The binder covers a patch of retinol dehydrogenase 12 from Bdelloidea where hydrophobic side chains from several helices lie among loops carrying polar and charged groups. It is a 68-residue minibinder with two helices.

Target sequence: MVTFICRKLARGHCYIPENIHLTGKTIIITGAASGIGRVSAIELAKLGAKVIVGIRGKSRSETTAESIRHEANVSDEKVIGYNLDLSDLSVVKAFADEILSHEERIDILLNNAGTMQKSHLLTADGFESQFGTNHMGHFYLTKLLLPLLIRSEARVINVSSMMHCVVDDRGIDYEFQCSPYRPIHAYAQSKLAQIWHACELQERFGCRGISAYSVHPGAIMTSLTREMPPFILVFIRLLYYLIGKSPYEGALTSLYCCLSKDVKPGEFYADCKQAEASPIVYNKTLAEECWNFSEKMINEKTH

Starting binder: PTEKEIYEEMIKIAKEMEDETMAEMDEKAAANPDGEEDERRNTNQLWDLFALLQLQLDLRYRLRILAQ

Folding the sequences together gives this model.
């Protein structure tokens, strides 16, 4: 009984309804090489969409697109891969230009890519690496595509994390001058920025047809190392068994935001339903500050 | 306890766990500065902490939903 209830809560309750067709729709997904991003790309392609995947490395992007087409059993034109390195704004620009030169519409932008770094590294543009990759790269990509997103009345989905909850009420430390470097906190800040980006995008452009969403995909099952004591490791594995999600189950909330008519724009989603985020998400002043900082930095770094 | 107090406690615990883990990694690095095995072990230790925190936050979220 308890096991069944816990697993039911962890798996979500949504399915992709039968008879949904995305023929004629164009979808962009970042981070589709593995995990929930790959599952999302496969499922959307199966529904008939043209799926463009942005993946670091030209060769990898092409190989990944072929792999996705094969698994989805779709023709060559249905999944296309381009090089995208969200840590390098010049590469983000080239990716966006490629899309704008070939595509007449973008119906869904799924900002799914995310990375975590243990060391205090800077991106090519001088940002702390997790903030620069997870937030600034997606911010710039969305900004570059915005005219086409508006004309298409697109949905924009930002994949965040419940980890955003560990950012205190002071908000984001944009300078990242604290020592020692706190990699998990830096990750959490980047994920909070992604939620704020969806909120602000909806506030600013919702009247022009944009629908923006943020998503917590759940605790996705992962391989644990042998660095933990055995008794703790057994407990953690049991907890993953009870409430963890497979990559497919983790993709369902993103797919729900992509497909469902019952979604409310501007909101945060988990388990295929609207969820409450940390109270800091609803601090309008800090959300506006993050948008203004991001826009200022993009203007400075890209002329 | 109020919802605000719960979030403040979660933030405090996450910060303390990260600070302790990073301090342990720094102490090990200073003791054995040329070890590639130590660097891989420290990376794995950080990923384990990340997974643990992710699970804790997700579990807490689910328990809040159940309490409603």
């Amino acid at each position: 009984m308890v096991t069944f209830i816990c697993r039911k809560l962890a798996r979500g309750h949504c399915y992709i309804p039968e008879n949904i067709h995305l023929t004629g729709k164009t979808i962009i997904i970042t981070g589709a090489a593995s995990g929930i991003g790959r599952v999302s790309a496969i499922e959307l392609a199966k529904l008939g969409a043209k799926v463009i995947v942005g993946i670091r490395g030209k060769s990898r992007s092409e190989t990944t697109a072929e792999s996705i087409r094969h698994e989805a059993n779709v023709s060559d034109e249905k999944v296309i891969g381009y090089n995208l390195d969200l840590s390098d704004l010049s590469v983000v620009k080239a990716f966006a230009d490629e899309i704008l030169s070939h595509e007449e519409r973008i119906d869904i932008l799924l900002n799914n890519a995310g990375t975590m770094q243990k060391s205090h590294l800077l991106t090519a543009d001088g940002f702390e690496s997790q903030f620069g990759t997870n937030h600034m790269g997606h911010f710039y990509l969305t900004k570059l595509l915005l005219p086409l997103l508006i004309r298409s009345e697109a949905r924009v989905i930002n994949v965040s994390s419940m980890m955003h909850c560990v950012v205190d009420d002071r908000g984001i430390d944009y300078e990242f001058q604290c020592s020692p470097y706190r990699p998990i906190h830096a990750y959490a800040q980047s994920k909070l920025a992604q939620i704020w980006h969806a909120c602000e995008l909806q506030e600013r452009f919702g009247c022009r047809g944009i629908s923006a969403y943020s998503v917590h995909p759940g605790a996705i099952m992962t391989s644990l190392t042998r660095e933990m004591p055995p008794f703790i490791l057994v407990f953690i594995r049991l907890l993953y068994y009870l409430i963890g999600k497979s990559p497919y189950e983790g993709a369902l909330t993103s797919l729900y935001c992509c497909l469902s008519k019952d979604v409310k724009p501007g909101e945060f989603y988990a388990d295929c339903k609207q969820a409450e985020a940390s109270p800091i998400v609803y601090n309008k002043t800090l959300a506006e500050e993050c948008w203004n900082f991001s826009e200022k930095m993009i203007n400075e770094k890209t002329h | 306890p109020t919802e605000k107090e719960i979030y403040e406690e979660m933030i405090k615990i996450a910060k303390e766990m990260e600070d302790e883990t990073m301090a342990e990694m720094d102490e090990k690095a200073a003791a054995n500065p040329d070890g590639e095995e130590d660097e891989r072990r420290n990376t794995n230790q950080l990923w384990d902490l990340f997974a643990l925190l992710q699970l804790q936050l997700d579990l807490r979220y689910r328990l809040r939903i159940l309490a409603q």

All structures and outcomes here are computed, and none has been checked by experiment. Each variant is compared with the parent, the best design up to that point.

## Position 56

What does Q56L, on the binder's second helix, do? It is predicted to boost binding. The glutamine has no consistent partner, while leucine grazes the target's F235 and L239. A nonpolar side chain probably suits that greasy edge, though the contact is light. Q56L is carried forward.

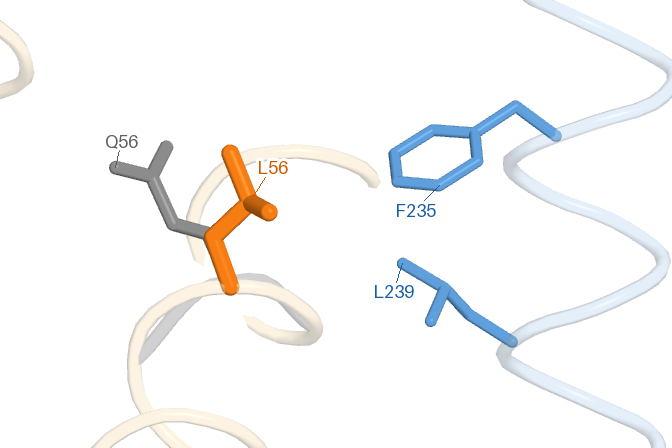
Q56L near target F235 and L239, with the old side chain gray, the new one orange and target residues blue. Only one of the repeated predictions is pictured each time, with dashes for its possible hydrogen bonds; the text counts only contacts that most of the models share.

## Position 46

How does L46F fare? Predicted affinity falls. Leucine sits against target K118, P183 and I184, and the ring adds M116 and Q117. Binder W47 loses K118 and L53 loses V166, so the extra bulk may unsettle other contacts. The parent stays.

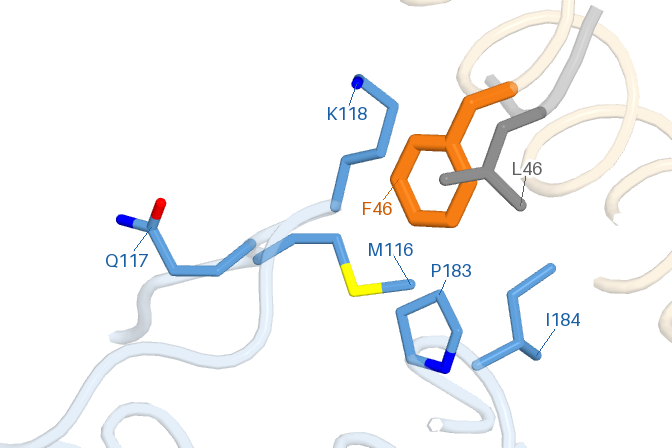
L46F among target M116, Q117, K118, P183 and I184.

## Positions 56 and 57

What happens with L56P and L57Q together? The calculation strongly disfavors them. Proline gives up the light touch on target F235 and L239, and glutamine keeps M162 but loses M163. Proline tends to disrupt helices, and an amide is a poor match for methionines, so either could be responsible.

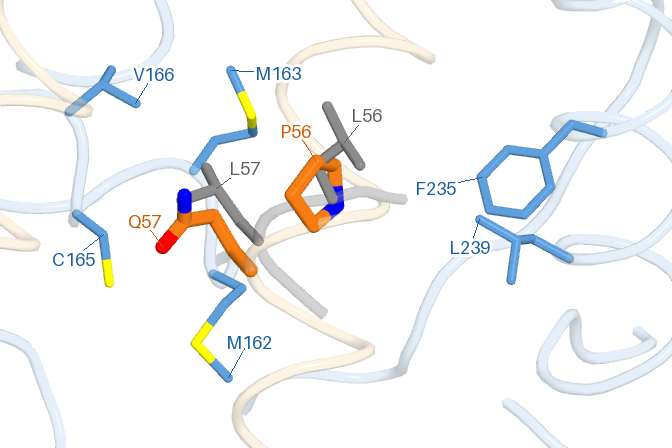
L56P and L57Q with target M162, M163, F235 and L239.

## Positions 44 and 58

What about N44V with D58G? This variant ranks far lower. Valine keeps target T225 but loses E227. Glycine removes the aspartate's hydrogen bond to target H216 and its contact with A219, and may loosen the helix. That looks the likelier cost, but the mutations are not separated.

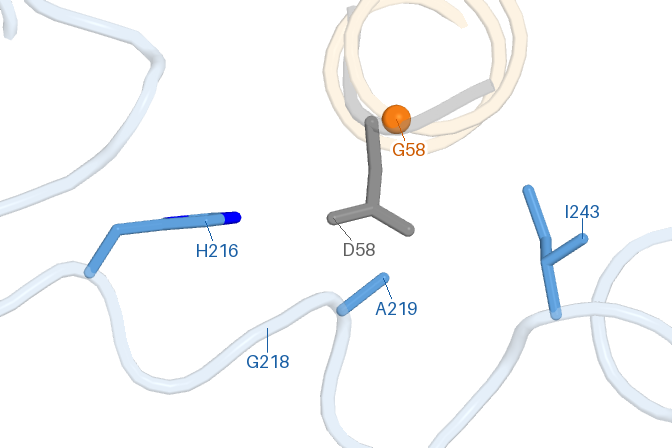
D58G beside target H216, G218, A219 and I243.

## Positions 51 and 52

How do A51S and L52R affect the design? Predicted affinity rises. Serine adds a faint contact with target T222 to alanine's with L224 and Y240. Arginine keeps I236 and reaches I232, plausibly using its long hydrocarbon stem. On the first helix, binder E3 gains a salt bridge to target K8 and a contact with F4. Neither mutation can take sole credit, and both join the parent.

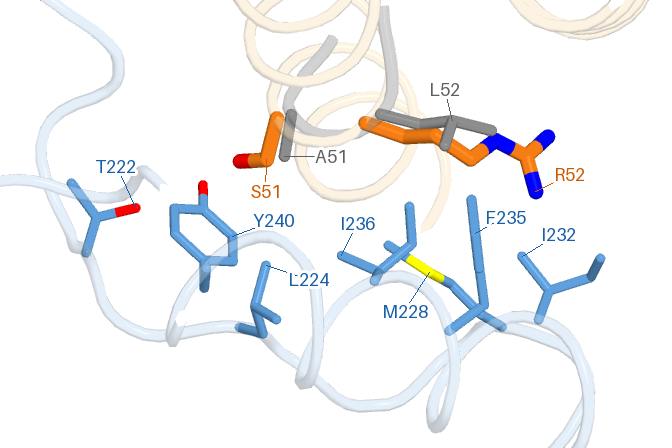
A51S and L52R near target T222, L224, I232, I236 and Y240.

## Positions 17 and 56

What comes of M17F plus L56V? They are predicted to diminish binding sharply. Methionine on the first helix rests against target F235, whereas phenylalanine finds no lasting partner. Position 56 now lacks a regular contact with either residue, though valine is less comfortable in a helix. The binder also repositions, losing its E3 salt bridge.

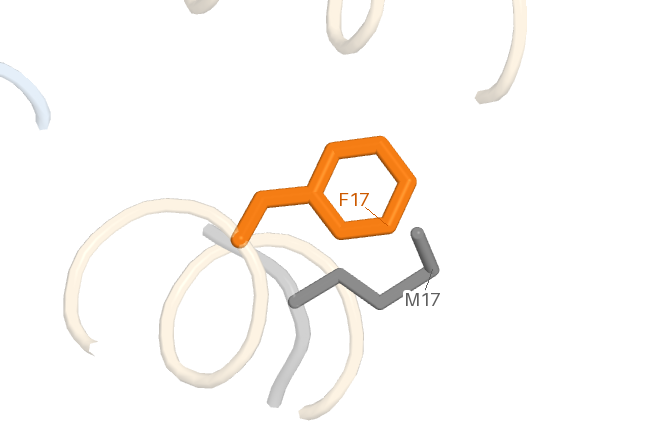
M17F, with the old binder laid onto the new pose and no target residue close enough to draw.

## Position 53

How does the interface respond to L53R? Predicted affinity drops steeply. Both side chains contact target M163, but arginine brings a charge to a hydrophobic spot, where shedding water is probably costly. Binder D48 also loses its hydrogen bond to the backbone of target E227.

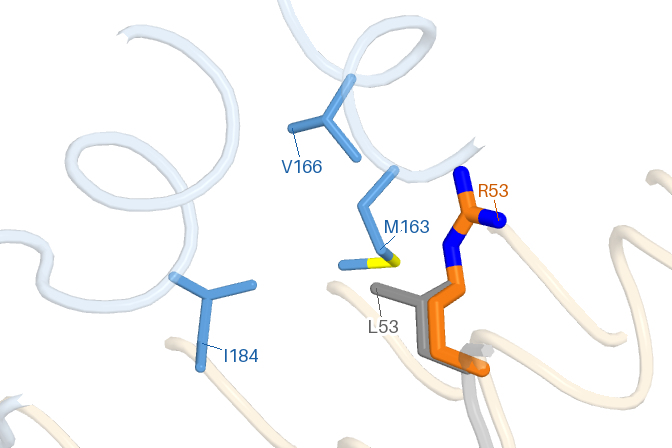
L53R beside target M163, V166 and I184.

## Positions 7 and 57

Where does Y7F with L57E rank? It ranks lower than the parent. Binder residue 7 leaves target I5 for C165, S278 and P279, while glutamate at 57 trades M163 for V166. As with glutamine earlier, a polar group at 57 may suit the methionines poorly, but both were tested alongside another mutation.

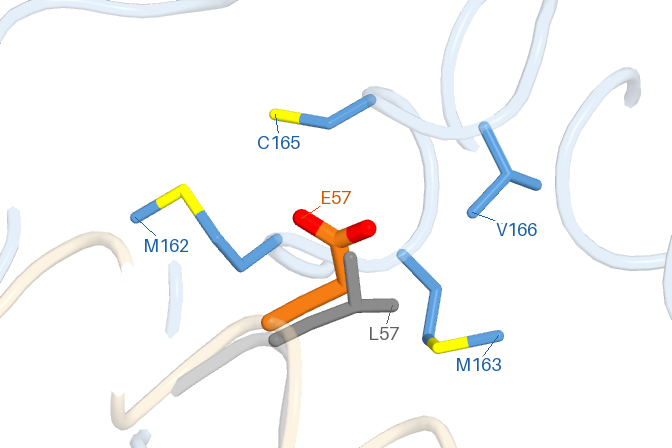
L57E near target M162, M163, C165 and V166.

## Position 55

What is the effect of L55H? The calculation disfavors it. Leucine nestles among target I236, L239, Y240 and I243, and histidine exchanges I236 for A219. Binder S51 gains a hydrogen bond to Y240, yet the polar ring seems a poorer fit for this oily cluster.

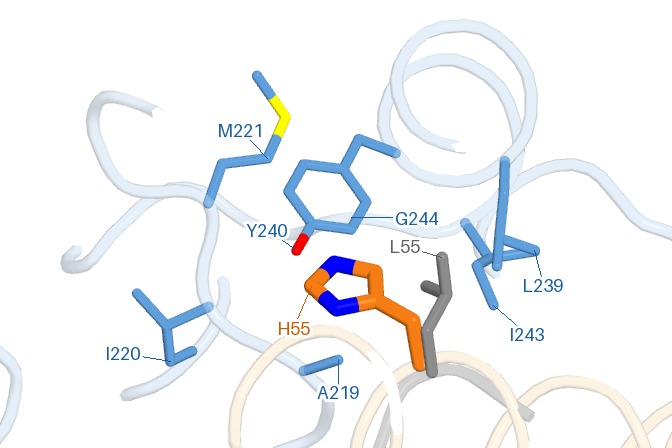
L55H among target A219, L239, Y240 and I243.

## Positions 48 and 56

How do D48S and L56P fare together? Predicted affinity falls. Aspartate hydrogen bonds to the target's T225 side chain and the backbone of T225 and E227. The shorter serine still touches T225 and M228 but makes none of those bonds, and the binder settles differently. Proline at 56 has no stable contact and may strain the helix, so the cause is uncertain.

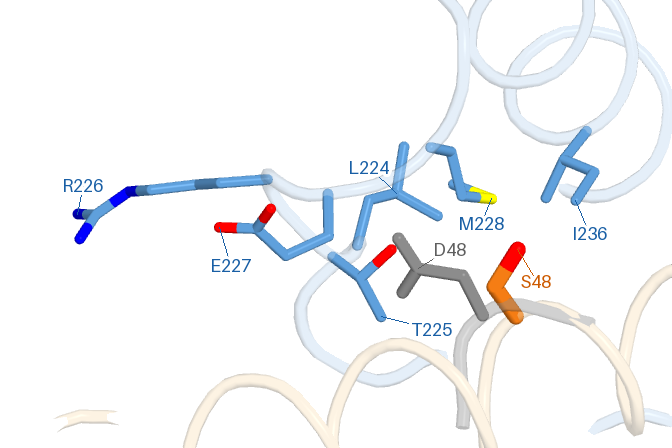
D48S at the target loop containing T225, E227 and M228.

## Position 48

What does D48N do alone? The ranking is essentially unchanged, so the parent stays. Asparagine keeps a hydrogen bond to target T225 and the contact with M228, while the backbone bonds disappear and the binder moves. The negative charge appears dispensable here.

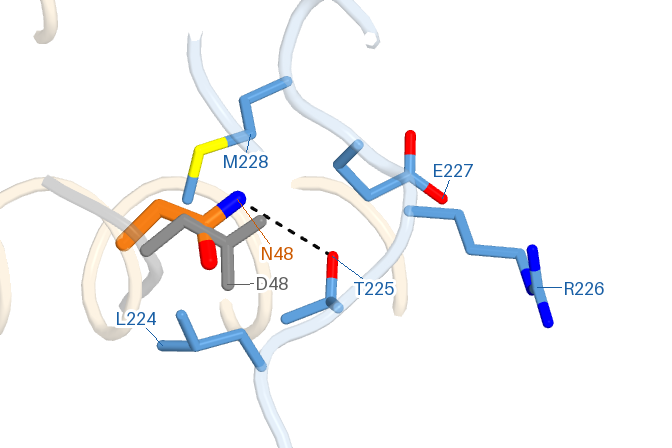
D48N near target T225, E227 and M228.

## Position 46 again

What does L46F do now that the parent carries S51 and R52? This time it is favored by the calculation. Leucine in this parent contacts only target K118, and phenylalanine extends to M116 and P183. Binder M22 also gains I184, and D26 gains R182. The ring may now fill space that leucine leaves open, a reminder that a mutation's effect depends on its background. L46F is kept.

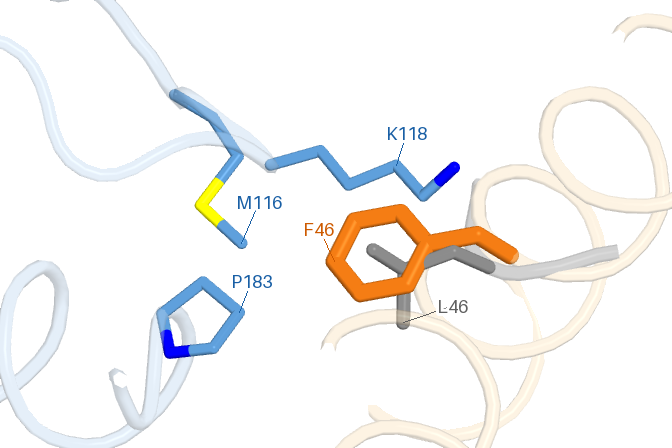
L46F with target M116, K118 and P183.

## Positions 7 and 62

What follows from Y7D and R62E? The pair is predicted to diminish binding. Aspartate loses target I5 and only brushes P279. Arginine at 62 forms a salt bridge with target D271, which glutamate instead faces with a like charge. New salt bridges to target R7 and R11 apparently do not compensate, although the binder is displaced and either mutation could contribute.

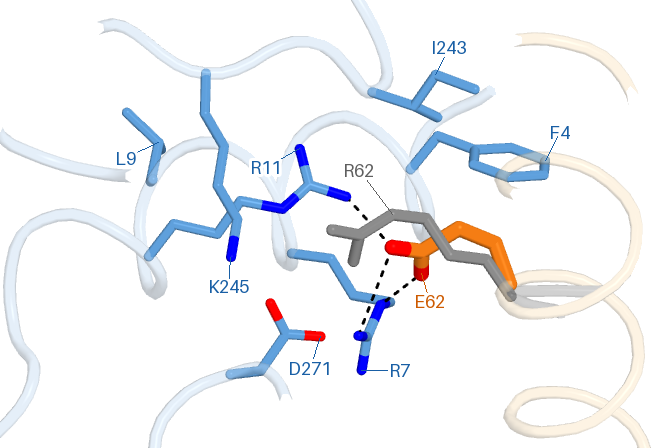
R62E among target F4, R7, R11, K245 and D271.

## Positions 50 and 59

How do the larger side chains of F50W and L59F fare? Predicted affinity holds about level. Tryptophan keeps target M116, M163 and Y187 but loses I184, while phenylalanine at 59 adds I243 to L9 and L239. Both sites seem to accept bulk, unless a gain masks a loss. Neither mutation is kept.

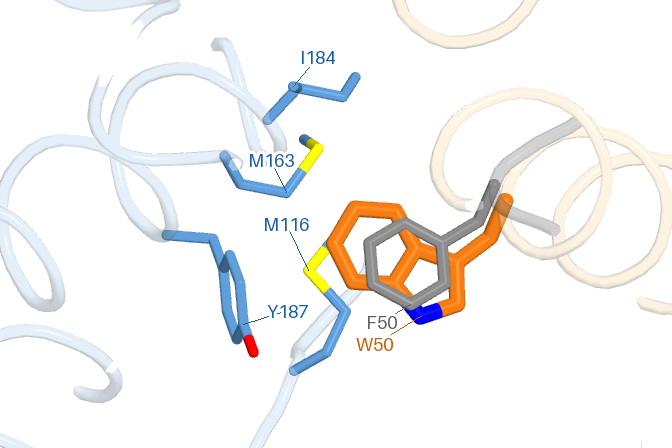
F50W beside target M116, M163, I184 and Y187.

## Position 61

What changes with Y61H? The variant ranks lower. Tyrosine lies against target M162, A270 and A275. Histidine keeps M162 and hydrogen bonds to D271, but loses both alanines as the binder shifts. The larger ring's coverage seems worth more than the new bond.

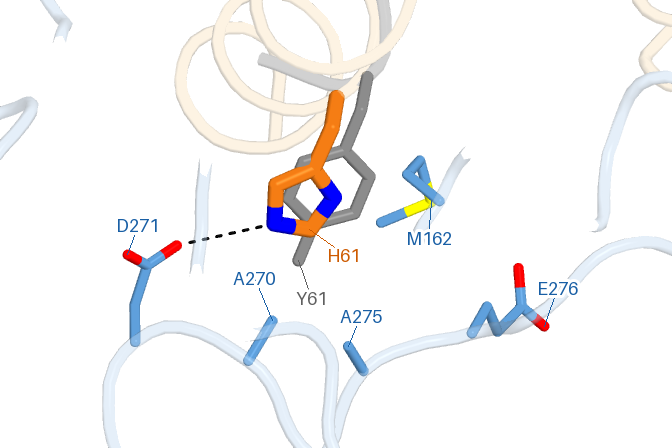
Y61H near target M162, A270, D271 and A275.

## Position 44

What does N44K do? It leaves predicted affinity about the same. Asparagine touches target E227, and lysine, despite being opposite in charge to that glutamate, forms no persistent contact. This position seems to contribute little, and the parent stays.

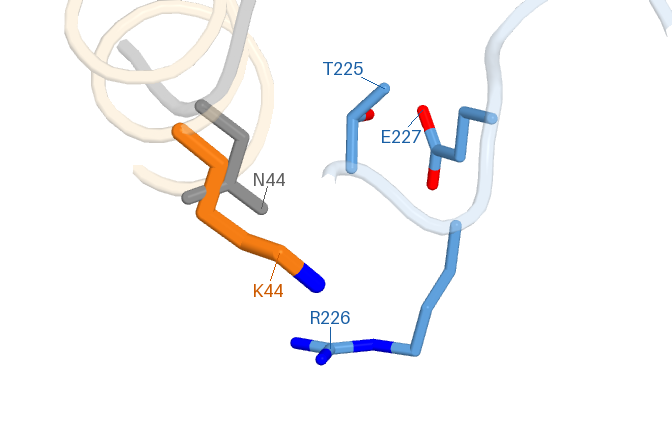
N44K near target T225, R226 and E227.

## What the predictions favor

The best design carries L46F, A51S, L52R and Q56L. It ranks far above the start, with a confidently predicted interface.

Final binder: PTEKEIYEEMIKIAKEMEDETMAEMDEKAAANPDGEEDERRNTNQFWDLFSRLQLLLDLRYRLRILAQ

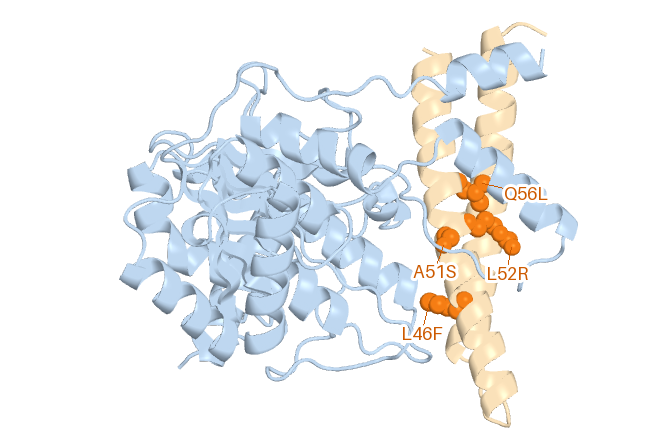
The final complex, with the target pale blue, the binder pale orange and side chains that differ from the start as orange spheres.

The binder's second helix carries most of the interface. The predictions favor hydrophobic side chains along it: an aromatic at 50 and leucines at 53 and 57 around target M163, leucine at 55 against I236, L239, Y240 and I243, and tyrosine at 61 over M162, A270 and A275. Leucine is preferred to glutamine at 56, despite little direct contact. Phenylalanine at 46 is favored only in the background containing S51 and R52.

Polar residues appear to fit where they have partners. Binder position 48 takes aspartate or asparagine to bond with target T225. D58 bonds to target H216 and R62 pairs with D271, though both were changed only in double mutants.

The calculations argue against arginine at 53 and histidine at 55 or 61. With less certainty, they also disfavor polar residues at 57, proline or glycine within the second helix, and a negative charge facing target D271.